The target was large ribosomal subunit protein uL24, from bacteria.

Target sequence: MSNFEKNAKHPVLGSKIRKGDKVYVITGKDKGKTGSVLRVYGKTGRVLIQGINLVKKHVKPGKVSKEGGIINVEKSIAISNVMLFNDKLDRPVRLGFKLVDAKKYRLIRKNGEVLEK

Starting nanobody, numbered sequentially along its chain: EVQLVESGGGVVQPGRSLRLSCAASGFTLDDYPMHWVRQAPGKGLEWIGNIGGEGGGDYNPSLKSLVTISRDDSTNTLYLQMNSLRAEDTAIYYCARDNVPGDDEDDDDYSFSWGKGTLVTVSS

Modelled complex:
């Protein structure tokens, strides 16, 4: 299987990570941290995670309230940099899919446990 | 319609504690990053912190030991607990919702919905 085919199958849309998931950051400045997924940006393959990738931004609250300030905001990261964190196993897990009665469910690849949709 | 209403401000003596509330309507608090920010007289905005995922928030390091951010999802209310208040903590305190970019917007969009603010005066 060529690297092109593997890269062509790397999902930008239809990712296994979903809003509300607890995820673990596997690389970068926030490696080892966990957080809840706030948004999945399907068009760009990015994910916004609460408390992860905080950056300083100059913002203005409005013209009347004068000079703005610096606020730390979450900036999205590539979805390939995270894994689902499973509380029962207390570790990051790899996901797959399983069909049950023509419905697609996520599952934990190592033990086959089906996740609620 | 998004509304944020802060309350709990007032005059308080140094050394005391105070809890501020931010009642949110038009959205669910856990769907957006939520922040507390303050503005002391004659100064710019100072970020206090946000509320993080499971059980914690991220805080301005200079305030981390003095403040705690929490929320009550059943009342859709954000809280700021402040301890050991000092005169320098006198400020207007705002809660803010980071509106975050949508799928078709620039990743650097930091549009915010702000509350009206609540004044805390720390005075003898």
């Amino acid at each position: 299987m060529s690297n092109f085919e593997k890269n062509a199958k790397h999902p930008v849309l239809g990712s296994k990570i979903r809003k509300g998931d607890k995820v673990y950051v596997i690389t970068g400045k926030d490696k080892g941290k966990t957080g809840s997924v706030l948004r999945v940006y399907g068009k760009t393959g990015r994910v916004l995670i609460q408390g992860i990738n905080l950056v300083k931004k100059h913002v203005k609250p409005g013209k009347v309230s004068k000079e703005g300030g610096i606020i730390n905001v979450e900036k999205s990261i590539a979805i390939s940099n995270v894994m689902l964190f499973n509380d029962k196993l207390d570790r990051p897990v790899r996901l797959g899919f399983k069909l049950v009665d023509a419905k697609k469910y996520r599952l934990i690849r190592k033990n086959g446990e089906v996740l609620e949709k | 319609e998004v509304q944020l209403v802060e309350s709990g401000g007032g005059v308080v003596q140094p050394g005391r504690s105070l809890r501020l509330s931010c009642a949110a309507s038009g959205f669910t608090l856990d769907d957006y990053p939520m922040h507390w920010v303050r503005q002391a007289p004659g100064k710019g905005l100072e970020w206090i912190g946000n509320i993080g995922g499971e059980g914690g928030g991220d805080y301005n390091p200079s305030l981390k030991s003095l403040v705690t951010i929490s929320r009550d999802d059943s009342t859709n209310t954000l809280y700021l607990q402040m301890n050991s208040l000092r005169a320098e903590d006198t400020a207007i305190y705002y809660c803010a919702r980071d509106n975050v970019p949508g799928d078709d917007e620039d990743d650097d969009d930091y549009s915010f919905s702000w509350g009206k603010g609540t004044l805390v005066t720390v005075s003898s």

All structures and binding effects here were computed rather than measured, and may be mistaken.

If I had to sum up the prediction for P33V/E54D/N99D/V100F in a word, it'd be better. The binder's F100 kept valine's contacts with target R39 and L48 and also reached L38. Binder D54 hydrogen-bonded to target S36 and Q50, where glutamate had found no lasting partner. V33 lay against target L38 as proline had, and position 99 stayed out of contact. The larger ring and new hydrogen bonds plausibly helped, though no swap was isolated. This candidate became the current lead.

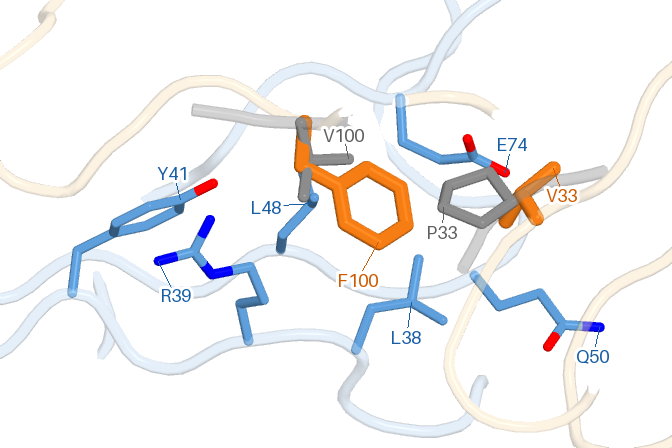
V100F and P33V near target L38, R39 and L48, with old side chains gray, new ones orange and target residues blue. These views use one predicted model apiece and draw its polar contacts as dashes; the text counts only contacts that most of the models share.

G57T left predicted binding essentially unchanged. Glycine had only grazed target Q50, and threonine found no partner, so there seemed little to gain or lose locally. A salt bridge from binder D103 to target R39 disappeared without evident cost. The swap was not kept.

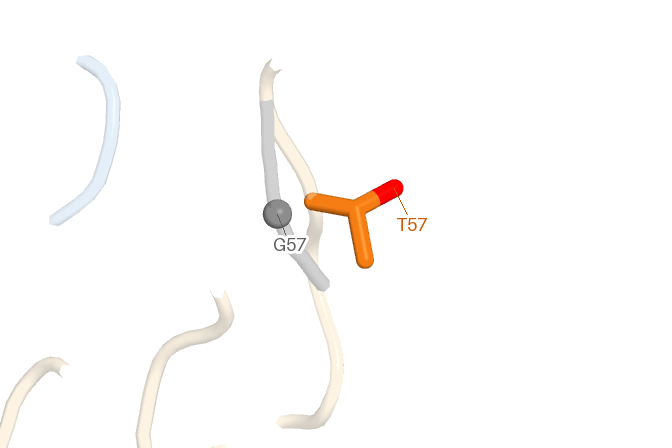
G57T, with no target residue close enough to be drawn.

My read on G53T/P101Q/G102F/Y110T was a large expected loss in affinity. The candidate could not be placed reliably on the target and was dropped. In the current lead, the backbone of G53 had bonded to target Q50, and that of P101 to target R39 and Y41, while Y110 lay against target K57 and V73. Replacing glycines and a proline may have reshaped the loops, and threonine could hardly cover a tyrosine's surface, but the blame could not be divided.

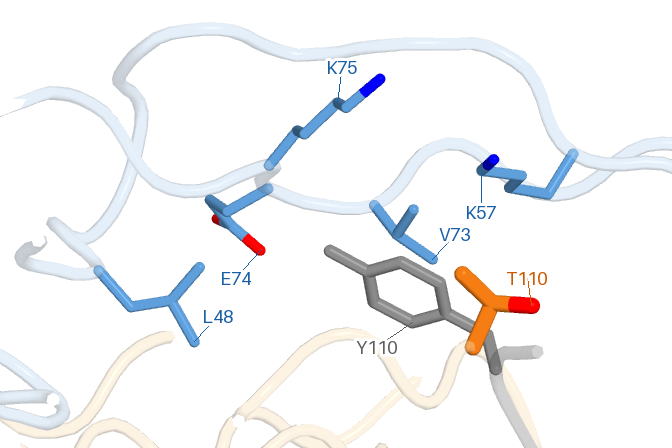
Y110T laid onto the earlier design's pose, near target K57, V73 and E74.

If D104P were made, binding would be expected to improve. Aspartate had made no lasting contact, whereas proline settled against target Y41 and R46. Its ring offered a compact nonpolar surface and may also have stiffened CDR3. Further along that loop, D107 gained a backbone hydrogen bond to target K57 and a salt bridge to target K75. This candidate became the current lead.

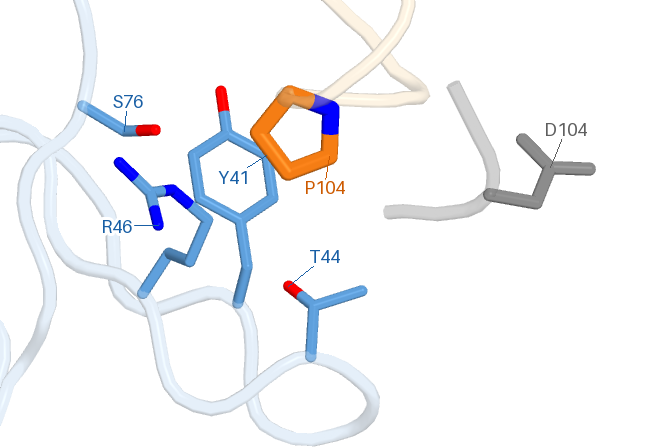
D104P near target Y41, T44 and R46, with the old binder laid onto the new pose.

In brief, the forecast for G57Y/D58A/D107Y/F112L was far worse. No dependable complex emerged, and the current lead stood. The swaps removed the charge that had paired D107 with target K57 and K75, the F112 ring that had covered target V59, I71 and V73, and most of the D58 side chain beside target L54. Any of these losses, or the bulk added at binder position 57, could have mattered.

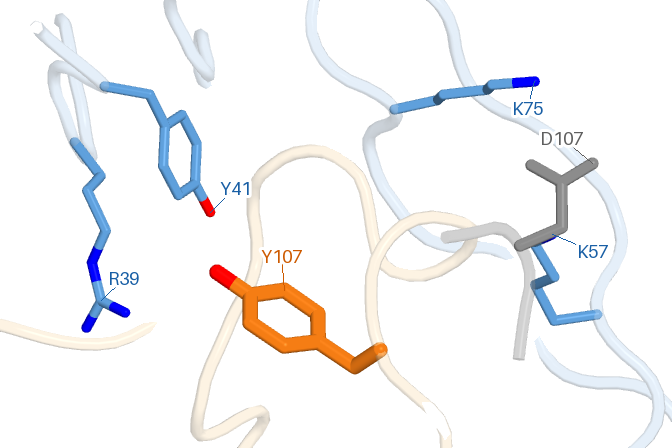
D107Y laid onto the earlier design's pose, near target K57 and K75.

G102D made no real change to modelled binding. Glycine had just brushed target Y41, and aspartate formed a salt bridge with target R39. However, binder F100 lost its contact with that arginine, and binder D58 its contact with target L54, so gains and losses may have cancelled. The current lead stayed.

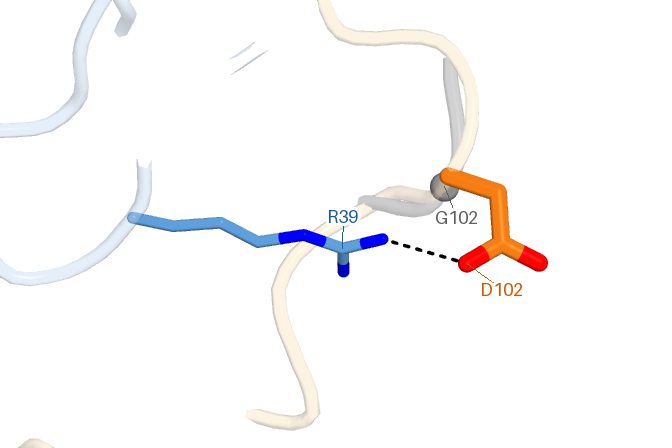
G102D beside target R39.

My read on G57T, now tried with P104 in the binder, was a predicted loss in affinity. Threonine skimmed target Q50 much as glycine had, and binder D54 gained contact with target S36. These contacts did not explain the decline, and the swap was set aside.

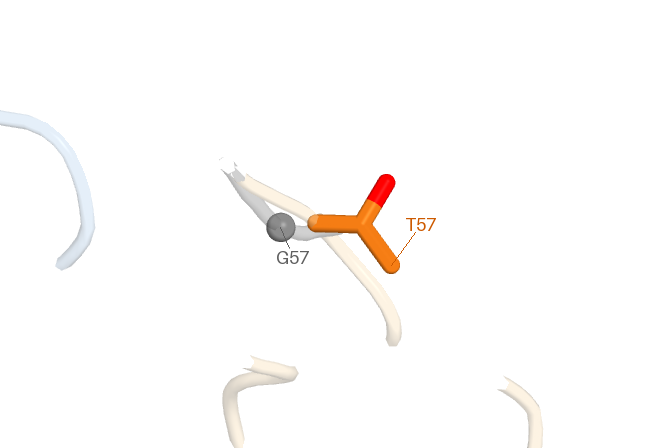
G57T, with no target residue near enough to show.

If D58T were made, the prediction was that binding would hardly move. Threonine preserved the contact with target L54 and removed a negative charge near target E74, while binder D108 gained a salt bridge to target K57. The repulsion between the acids was apparently no great burden. The swap was not carried forward.

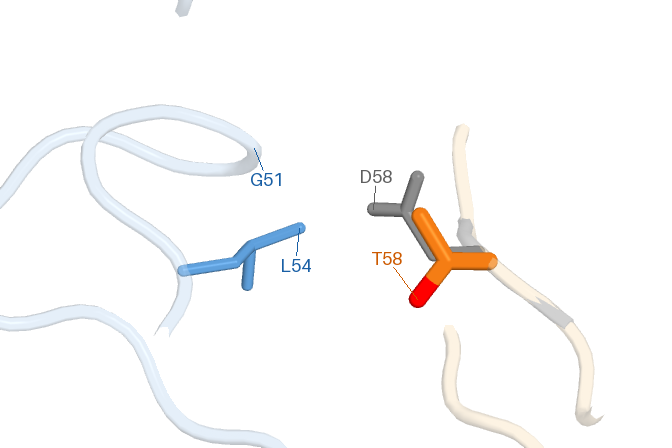
D58T near target G51 and L54.

In a word, the computed outcome of D30S/D98V/G102D/S111R was better. Binder D98 had sat near the like charge of target E74; valine removed that pairing and lightly touched target V73. D102 again bridged to target R39, while S30 and R111 made no lasting contacts. Binder F100 traded target R39 for E74, and P104 added target T44. Since G102D alone had been neutral, relief of repulsion at position 98 was a reasonable explanation, though an unproven one. All four swaps entered the current lead.

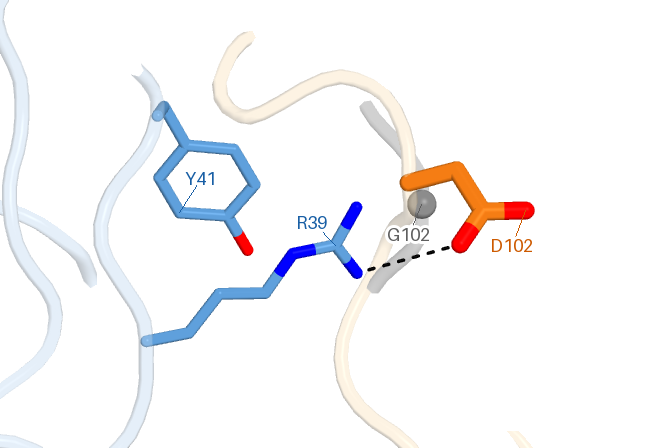
G102D near target R39 and Y41.

P101S greatly weakened predicted binding. Serine made the same backbone hydrogen bonds to target R39 and Y41 as proline, so the contacts did not account for the drop. Proline restricts backbone rotation, and may have held CDR3 ready to form those bonds. It stayed in the current lead.

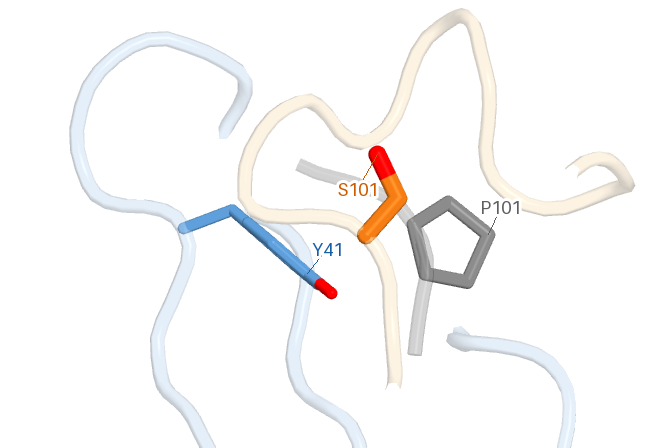
P101S beside target Y41.

I read N50Y/G57L/D58N/P104T as a steep loss in computed affinity. Binder Y50 actually did more than asparagine had, resting against target L54 and hydrogen-bonding to target E74 and the G51 backbone. But T104 gave up proline's seat on target Y41, T44 and R46, N58 loosened from target L54, and L57 only grazed target Q50. The added contacts evidently did not compensate for the other changes, and the candidate was discarded.

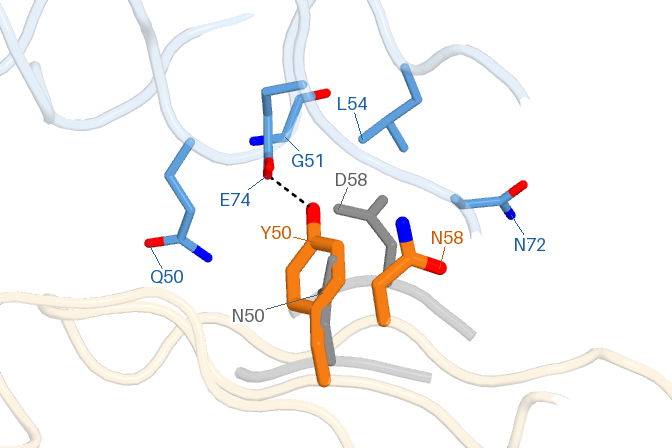
N50Y and D58N near target G51, L54 and E74.

If H35D/G56H/D107I/F112Y were made, binding would be expected to suffer badly. The binder shifted on the target. D35 lost histidine's contact with target I71, and I107 lay against target V55 and K75 but could not form aspartate's salt bridge. Y112 kept target I71 but exchanged V59 and V73 for K57, while H56 retained the backbone bond to target Q50. Added polarity beside a hydrophobic patch was one plausible cause. The current lead was retained.

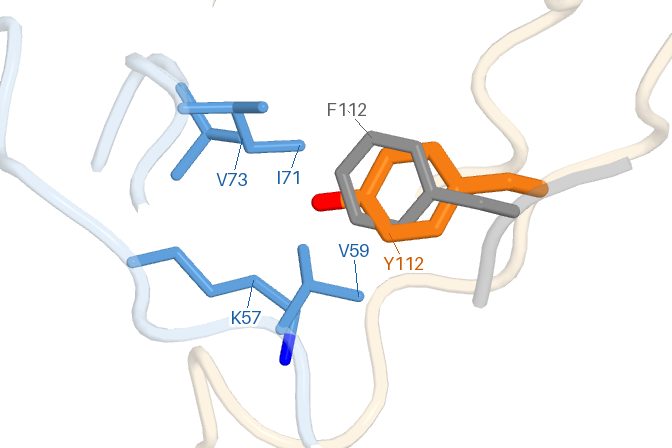
F112Y among target K57, V59, I71 and V73.

My one-word summary of the prediction for D54E/D58N/F100P/D102E was worse. Binder E54 lost the hydrogen bonds to target S36 and Q50, suggesting that the shorter acid fitted better. P100 held target L48 but no longer reached L38 or E74, and neighbouring P101 lost its backbone bond to target R39. E102 still bridged to that arginine and N58 still met target L54, so suspicion fell mainly on the other swaps. None was kept.

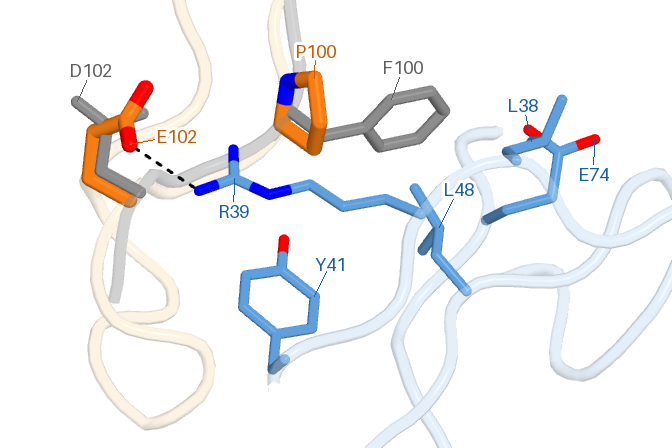
F100P and D102E near target L38, R39, L48 and E74.

P104F weakened modelled binding. Despite its size, phenylalanine made no lasting contact where proline had nestled against target Y41, T44 and R46, and binder D107 lost its backbone bond to target K57. This suggested that proline's shape mattered more than hydrophobicity alone. The current lead kept P104.

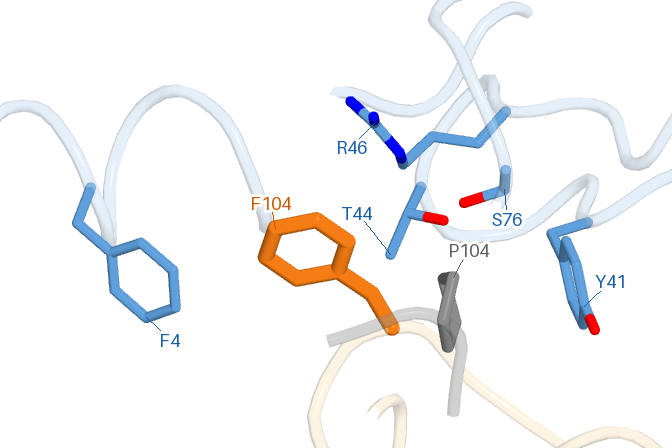
P104F near target Y41, T44 and R46.

My read on V33P/G57T/D58N/F100P was an expected drop in affinity. Binder P33 and N58 kept their respective contacts with target L38 and L54, but P100 again held only target L48. T57 found no partner, and binder G53 and D54 lost their hydrogen bonds to target Q50. Both the missing aromatic ring and a disturbed CDR2 may have contributed. The candidate was not adopted.

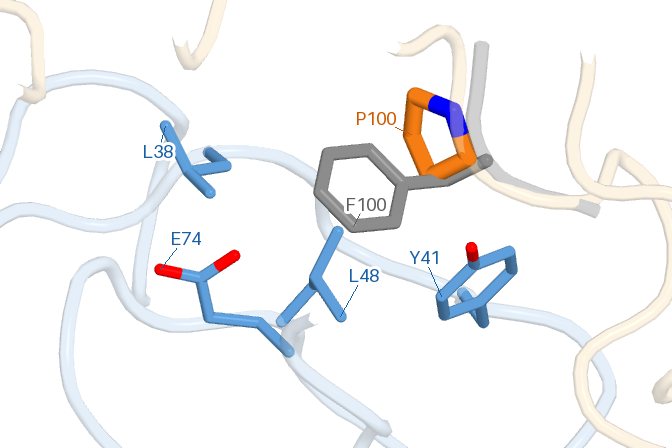
F100P near target L38, L48 and E74.

If H35Y/P101Y/P104L/D107E were made, binding would, by prediction, be severely compromised. The complex could not be modelled with confidence, so the new contacts were unknown. The swaps removed both CDR3 prolines, each already costly to replace alone, and altered the residues facing target I71 and K75. Loss of loop shape was a plausible cause, and the current lead stood.

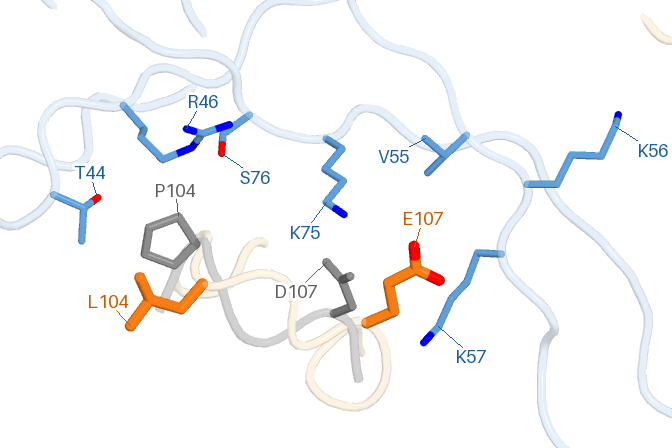
P104L and D107E laid onto the earlier design's pose, near target T44, R46, K57 and K75.

The best design overall carried D30S/P33V/E54D/D98V/N99D/V100F/G102D/D104P/S111R and was predicted to bind far better than the starting nanobody.

Final sequence: EVQLVESGGGVVQPGRSLRLSCAASGFTLSDYVMHWVRQAPGKGLEWIGNIGGDGGGDYNPSLKSLVTISRDDSTNTLYLQMNSLRAEDTAIYYCARVDFPDDPEDDDDYRFSWGKGTLVTVSS

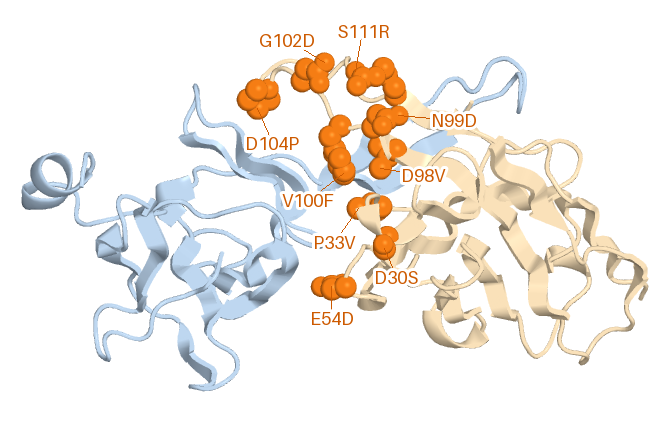
The whole final complex, with the target pale blue, the binder pale orange and side chains that differ from the start as orange spheres.

The predictions favored a binder that covered the target's hydrophobic V59, P61, I71 and V73 with largely nonpolar or aromatic side chains, supplied by H35, Y110 and F112 and by framework V37, L45, W47 and W114. The clearest evidence, from single swaps, supported prolines at binder positions 101 and 104, beside target Y41. Grouped swaps pointed to an aromatic ring at 100 against target L38 and L48, a short acid at 54 for target S36 and Q50, an acid at 107 for target K75, and an uncharged residue at 98 near target E74. An acid at 102 paired with target R39 but brought no gain alone.

The predictions disfavored replacing either proline and, less certainly, enlarging the CDR2 glycines near target Q50 or adding polarity beside target I71. A new contact was not enough by itself: the favored designs appeared to pair suitable side chains with loops shaped to present them.